User: How does a small binder grip a surface where clusters of acidic side chains lie beside exposed aromatic rings? My target is Immunity protein 22 from Bacteroidota, possibly a single domain of it, and the binder is a 64-residue miniprotein.

Target: MGWKIFVTFIKDAGNIEINDCLIQSLGFKDFVFVETTNFSERPEVGELYVSKFKNHLLIANSDLIWQFTKPDTTKTERNFIETFPSSEIFSLNLGYGTYYCLIENGIKIRLREVGDEIYQDVGKLIPEELNLKAEDLFDDEELKFMKEELTKEEFEQQYQSNLAYETAFELTKRFFGIRYDEFEIKDYIFESVKYRNYHIDDIQDYGIKADMQFE

Starting binder: MDITAILLAYRTIRALRRRYGRNDPDLVIDLRSVEERDGYYILYFTVYHKGEVEDYEFPFYRRR

The two are predicted to dock like this:
Amino acid sequence: MGWKIFVTFIKDAGNIEINDCLIQSLGFKDFVFVETTNFSERPEVGELYVSKFKNHLLIANSDLIWQFTKPDTTKTERNFIETFPSSEIFSLNLGYGTYYCLIENGIKIRLREVGDEIYQDVGKLIPEELNLKAEDLFDDEELKFMKEELTKEEFEQQYQSNLAYETAFELTKRFFGIRYDEFEIKDYIFESVKYRNYHIDDIQDYGIKADMQFE
Amino acid sequence: MDITAILLAYRTIRALRRRYGRNDPDLVIDLRSVEERDGYYILYFTVYHKGEVEDYEFPFYRRR
Repeated sequence: MGWKIFVTFIKDAGNIEINDCLIQSLGFKDFVFVETTNFSERPEVGELYVSKFKNHLLIANSDLIWQFTKPDTTKTERNFIETFPSSEIFSLNLGYGTYYCLIENGIKIRLREVGDEIYQDVGKLIPEELNLKAEDLFDDEELKFMKEELTKEEFEQQYQSNLAYETAFELTKRFFGIRYDEFEIKDYIFESVKYRNYHIDDIQDYGIKADMQFE
Repeated sequence: MDITAILLAYRTIRALRRRYGRNDPDLVIDLRSVEERDGYYILYFTVYHKGEVEDYEFPFYRRR
């Protein structure tokens, strides 16, 4: 309910076995098996949860998305595309801001990064973005507050922030049939394989920690 | 209350209403307090629904 969602969704990933070989082939560096436990959508840095839902694969890691958002294709992004060449890959980081990347058939078709400003906005608008209207993004009280208290620039930024937020949840319907914010994940995913990278425990800098999780 | 916190509260209330049922007349959502620190907010809500009371903490970190 306190929304932090750090999940990469792979639609129709097939009959794939979750094991060390898979984790290493995807580019997760120095992760070791910990246990089978409940899925966590908001892992700490250095944690990795991998689960299946129907024939979809869910991968929770706090920093995986940054491998999809870089200017040049990373090794990890290439590994994902090569492993799931026909799959839809949707990577999400949702919290204060909303960051998402959508890859279809090995092609990154959408990238949005919206925090205090729009950091990236790449690709054509997707149906989920196009179907959302102002009444889907605000109630009347919120809109009145925004009109009274925000500059035009601040209003537009808030509009784009709410749009990215609602779009992210609309996109989760592709995997669950219902928005992720309309159910409890624990009612759908009872078991996940947990891995951890213990080598980052001594690193202070978040940016270095984040990058050390990937080949 | 800070404008950013107010906007986060509106978003959070919408999310809670989706969770409990958008038009449920027995749902009451009360923002108890807001904590602002370097680089983040924590919004504290109490939700009343069908005689049950639940407290929520919603942290919002500007990075990640």

Model: Carboxylates are costly to bury without charged or hydrogen-bonding partners, while rings favor nonpolar cover. The binder's first helix offers both: I3, I6, L7 and Y10 surround the target's F145, and R11, R14 and R18 face polar and acidic groups. Its third strand and tail lie near the target's N-terminus and Y96. All structures and binding effects here come from computation, not measurement. Each variant is compared with the parent sequence, the best design up to that point.

User: What do the binder mutations L7→F, L8→F and R14→K do?

Model: This variant comes out far behind in the prediction. In the parent, L7 touches target F145, M146 and Q158, L8 meets target Y96, and R14 pairs with target E142 and E166. No reliable complex emerges afterward, so crowding by the rings and lysine's shorter reach are only possible causes.

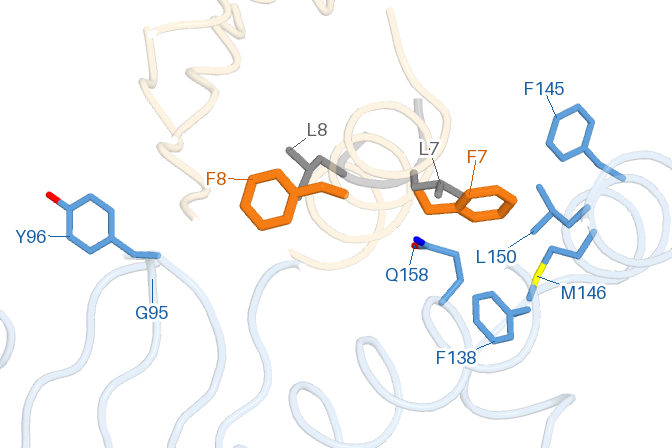
L7→F and L8→F near target Y96, F145 and M146, with old side chains gray, new ones orange and target residues blue. Each close-up shows one of several predicted models, with close polar atoms joined by dashes; the discussion ignores those that don't recur across predictions.

User: How about I3→Y, R19→V and R64→Q?

Model: By the model, it is less likely to bind. Binder Y3 keeps target F145 and adds a hydrogen bond to E154, and V19 meets target M1, but Q64 loses target Y206. Removing arginines near an acidic target may outweigh the new contacts.

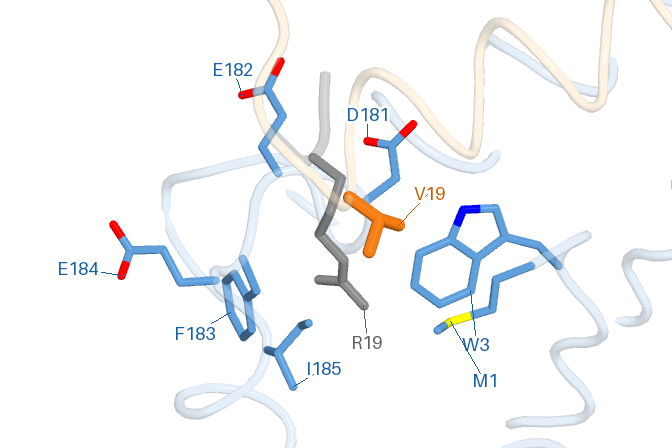
R19→V with target M1, W3, D181 and E182.

User: And I6→V, R11→Y and R19→K?

Model: The combination is predicted to be strongly deleterious. Binder R11 normally hydrogen-bonds to target S161 and N162 while lying against Y165, an arrangement a rigid tyrosine may not reproduce. Valine also trims the side chain facing target F145. The variant's placement is too uncertain to show what replaces these contacts.

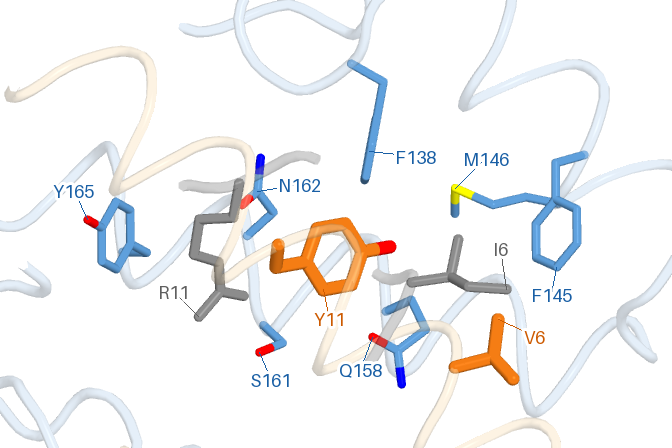
R11→Y and I6→V with target F145, S161, N162 and Y165.

User: What happens with Y10→K, L16→V and R18→K?

Model: It falls well behind in the prediction and has no dependable docking position. The parent's Y10 covers target E141, E142 and F145, and its R18 forms salt bridges with target E166, D181 and E182. Lysines suit the charge of both patches, so shape probably matters too.

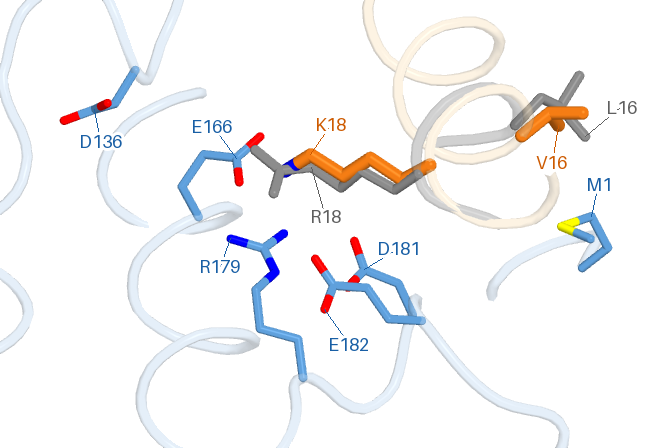
R18→K and L16→V laid onto the parent's pose, with target M1, E166, D181 and E182.

User: What about I6→K, Y10→Q and Y61→W?

Model: Binding becomes much less likely, by the model. Binder I6 and Y10 both shelter target F145, and polar replacements plausibly weaken that patch. Binder Y61 rests against target K4, but without a trustworthy structure the tryptophan's role is unknown.

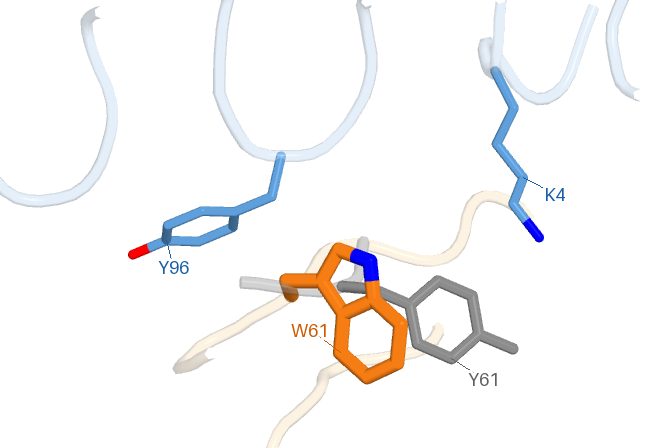
Y61→W laid onto the parent's pose, with target K4 and Y96.

User: Suppose the mutations are R11→N, R18→H and R22→Q.

Model: The prediction puts that far behind, with no settled binding mode. Binder R22 has no steady partner, whereas R11 reaches target S161 and N162 and R18 reaches the acidic cluster. Shorter, largely neutral side chains may sacrifice both reach and attraction.

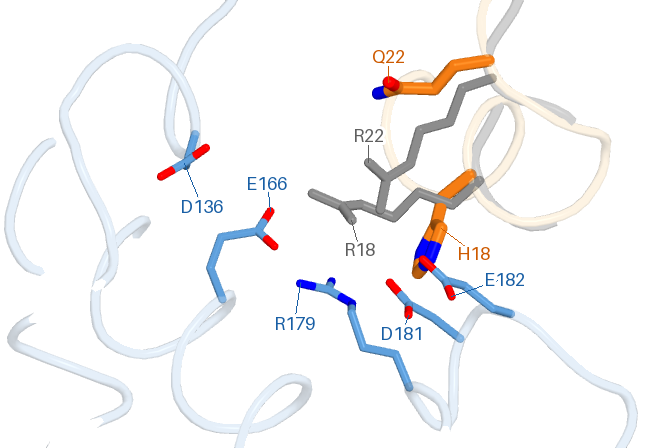
R18→H and R22→Q laid onto the parent's pose, with target E166, D181 and E182.

User: How do R11→M, L16→Y and E57→Q fare?

Model: Together they are strongly deleterious in the model, which cannot place the binder reliably. Methionine resembles arginine's stalk but cannot donate its hydrogen bonds to target S161 and N162. Binder L16 and E57 make little contact, so suspicion falls on position 11, though it isn't isolated.

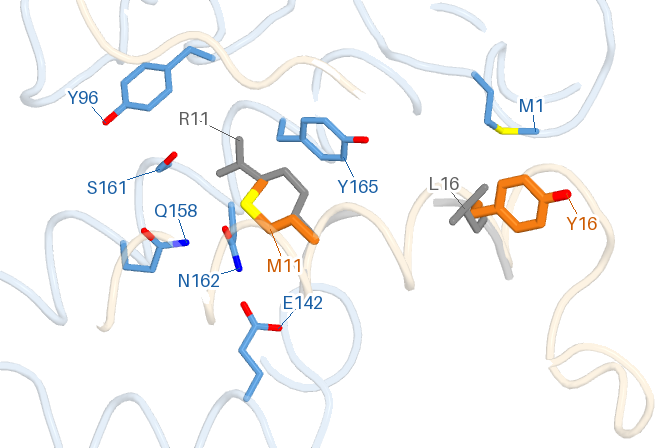
R11→M and L16→Y laid onto the parent's pose, with target M1, S161, N162 and Y165.

User: And Y10→N, R19→N and R64→Y?

Model: This one is far less likely to bind, by the model, and its bound geometry is unresolved. Asparagine is probably too small to replace the binder's Y10 ring over target F145. The other mutations remove positive charge, from beside target Y206 and from the fringe of the acidic cluster.

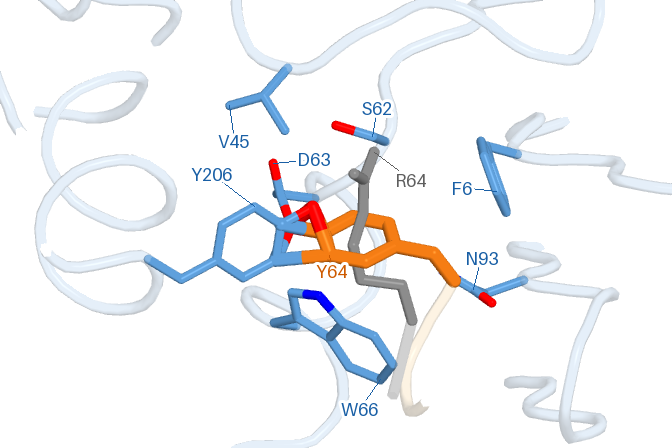
R64→Y with target W66, N93 and Y206.

User: What comes of R11→L, F60→T and R62→V?

Model: They leave the design far behind in the prediction. Binder F60 and R62 both lean on target Y96, and R62 also pairs with target D116. No credible complex results, perhaps because that patch and the hydrogen bonds of binder R11 are disrupted together.

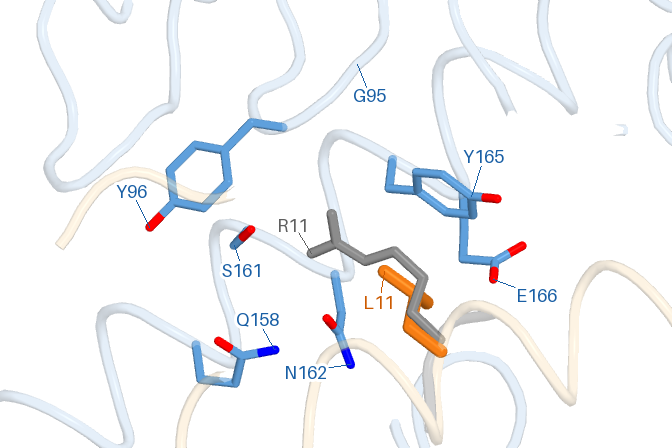
R11→L laid onto the parent's pose, with target Y96, S161, N162 and Y165.

User: What about L16→W, P59→I and R63→E?

Model: This variant comes out ahead in the prediction and becomes the parent sequence. None of these positions had a steady contact. Now binder W16 lies against target M1, I59 makes a backbone hydrogen bond to target K4, and E63 grazes target W66 and Y99. Replacing proline frees a backbone NH, which may help the strand engage, although binder Y61 loses its own contact with K4. No mutation can be credited alone.

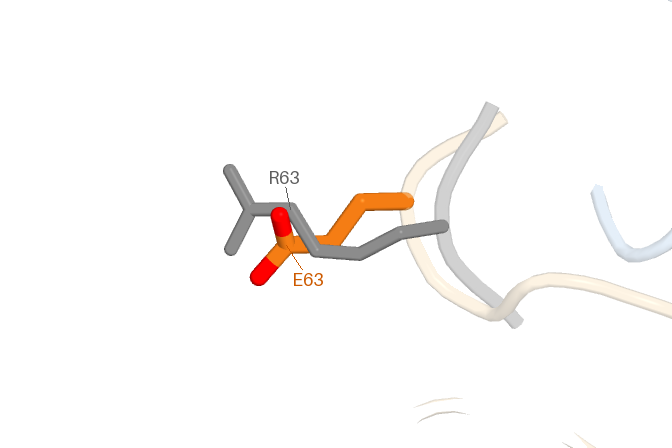
R63→E, with no target residue close enough to be drawn.

User: On that parent, what do Y10→F, I13→V and R62→P do?

Model: They are predicted to be strongly deleterious. Binder F10 keeps tyrosine's neighbors, P62 still touches target Y96, and position 13 stays off the interface. Binder R64 slips from target Y206, but the contacts don't explain so large a drop.

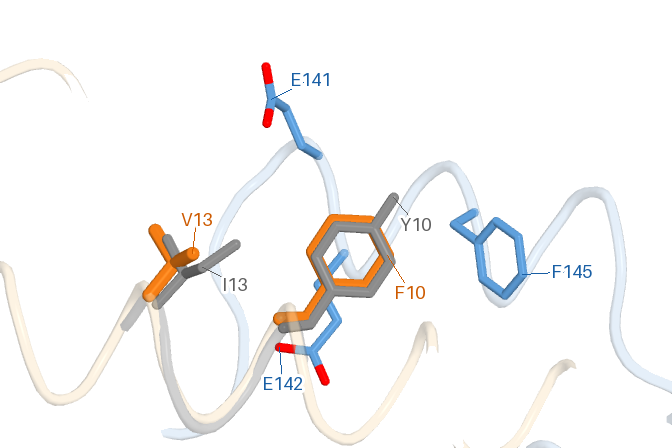
Y10→F and I13→V with target E141, E142 and F145.

User: And W16→L, R22→K and Y61→R?

Model: The set is predicted to be beneficial, and it carries forward as the parent sequence. The restored L16 meets target W3 instead of M1, K22 makes no steady contact, and R61 only brushes target Y96, as tyrosine did. The gain may be indirect, since the binder's tail is now well engaged. R62 hydrogen-bonds to target Y96 and contacts D116, E63 bonds to target Y99 and the backbone of Y96 and G97, and R64 pairs with target E113.

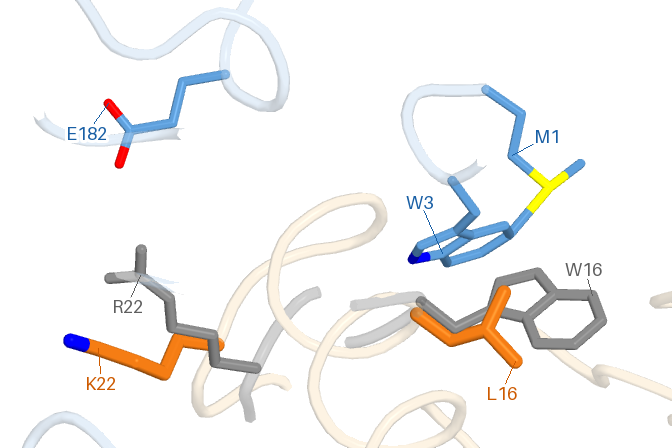
W16→L and R22→K with target M1, W3 and E182.

User: How do I3→F, R11→G and Y56→R compare?

Model: By the model, binding is much less likely. Binder F3 spreads from target L150 onto F145 and E149, but G11 abandons target S161 and Y165, and R56 loses target M1. Binder T4 and L8 also leave target Y96. Glycine may loosen the helix as well as deleting a useful side chain.

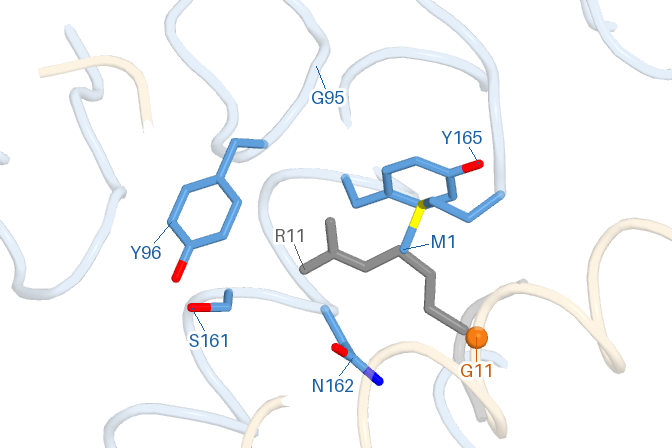
R11→G with target Y96, S161, N162 and Y165.

User: What happens with L16→T, R18→Q and F58→Y?

Model: The variant lands far behind in the prediction. Binder Q18 merely skims target D181, where arginine paired with E166, D181 and E182, and positions 16 and 58 both lose target W3. Salt bridges from binder R14 to target E166 and from R17 to target D139 also vanish, suggesting a wider disturbance of the charged face.

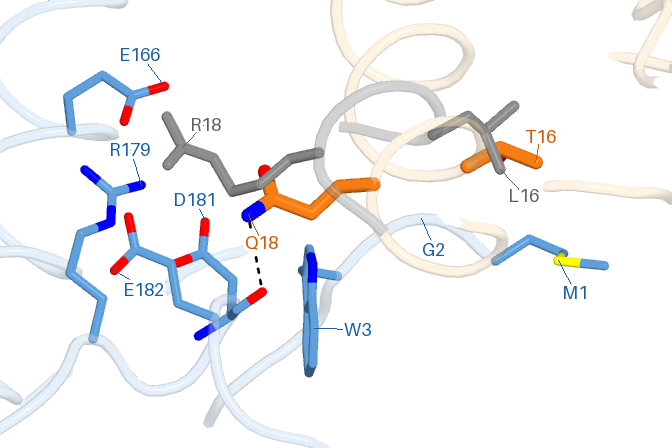
R18→Q and L16→T with target M1, W3, E166, D181 and E182.

User: What about R18→K, R62→K and E63→A?

Model: That is predicted to be deleterious. Binder K18 keeps target D181 and E182 but misses E166, while K62 keeps its salt bridge to target D116 but drops the hydrogen bond to Y96. Binder A63 still touches target W66 and Y99, without glutamate's hydrogen bonds. Keeping a positive charge seems to preserve only part of arginine's role.

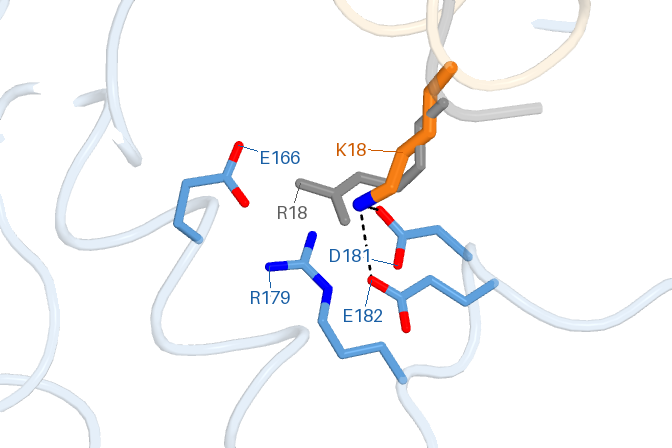
R18→K with target E166, R179, D181 and E182.

User: And R18→H, E63→D and R64→K?

Model: It comes out behind in the prediction. Binder H18 trades salt bridges for hydrogen bonds to target R179 and E182. Binder D63 holds target Y99 but loses the backbone of Y96 and G97, plausibly because it is a carbon shorter. Binder K64 gives up target E113 and Y119.

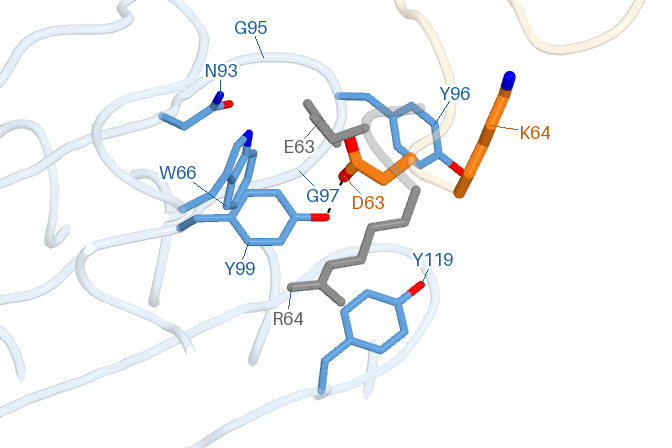
E63→D and R64→K with target W66, Y96, G97, Y99 and Y119.

User: How do L8→Q, R18→K and R64→I fare?

Model: The model makes this variant far less likely to bind. Binder Q8 nearly loses target Y96, K18 pairs only with target D181, and I64 exchanges the salt bridge to target E113 for a backbone hydrogen bond to D116. Weakening nonpolar and charged contacts together may account for the size of the loss.

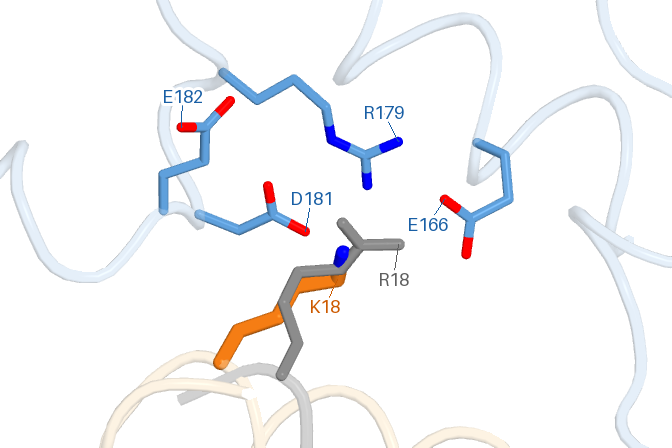
R18→K beside target E166, R179, D181 and E182.

User: What do R62→W, E63→P and R64→L do?

Model: Their predicted effect is strongly deleterious. Binder W62 still rests on target Y96 but loses the hydrogen bond and the pairing with D116. Binder P63 has no lasting contact, and L64 leaves target E113 and Y119. Despite the nearby rings, a hydrophobic tail appears a poor substitute for a polar one.

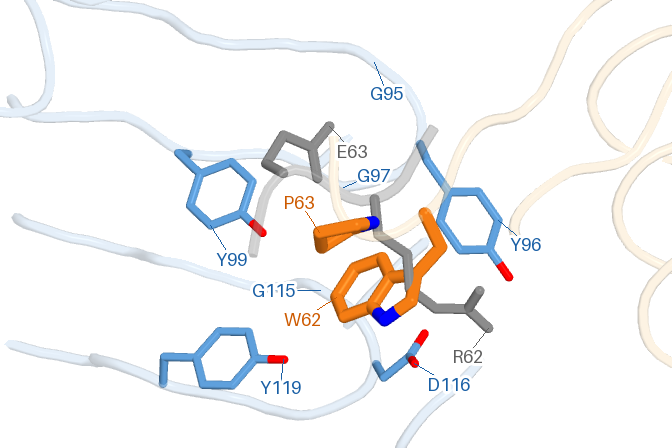
E63→P and R62→W with target Y96, G97, Y99 and D116.

User: Which design is best overall?

Model: The parent carrying R22→K, P59→I, Y61→R and R63→E, with leucine back at position 16. It comes out far ahead of the start in the prediction, and its interface is modelled with confidence.

Final binder: MDITAILLAYRTIRALRRRYGKNDPDLVIDLRSVEERDGYYILYFTVYHKGEVEDYEFIFRRER

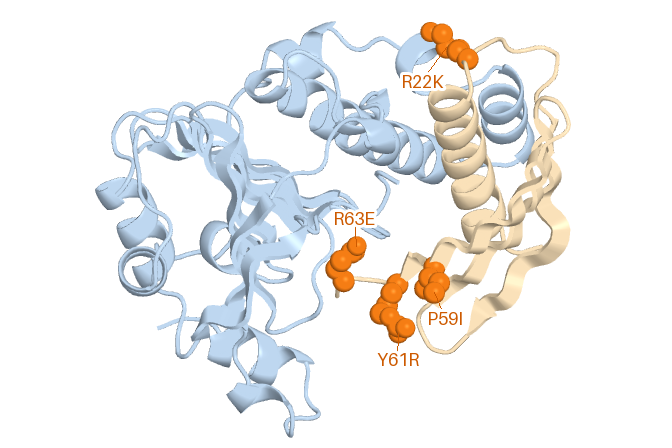
The whole final complex, with the target pale blue, the binder pale orange and side chains that differ from the start as orange spheres.

User: So what does this target want from a binder?

Model: Mutations always come in groups here, so preferences at single positions are inferences. The predictions favor arginines along the binder's first helix: R11 for target S161 and Y165, R14 for target E142 and E166, R17 for target D139, and R18 for target E166, D181 and E182.

Around them they favor nonpolar cover: binder I6, L7 and Y10 on target F145, L8 and F60 on target Y96, and L16, Y56 and F58 over target M1 and W3. In the tail, they favor R62 and R64 facing target D116 and E113, flanking an E63 long enough to reach the backbone of target Y96 and G97.

They disfavor variants that replace binder Y10, R11 or R18, even conservatively, put polar residues on the nonpolar patches, shorten the tail's side chains or make the tail hydrophobic.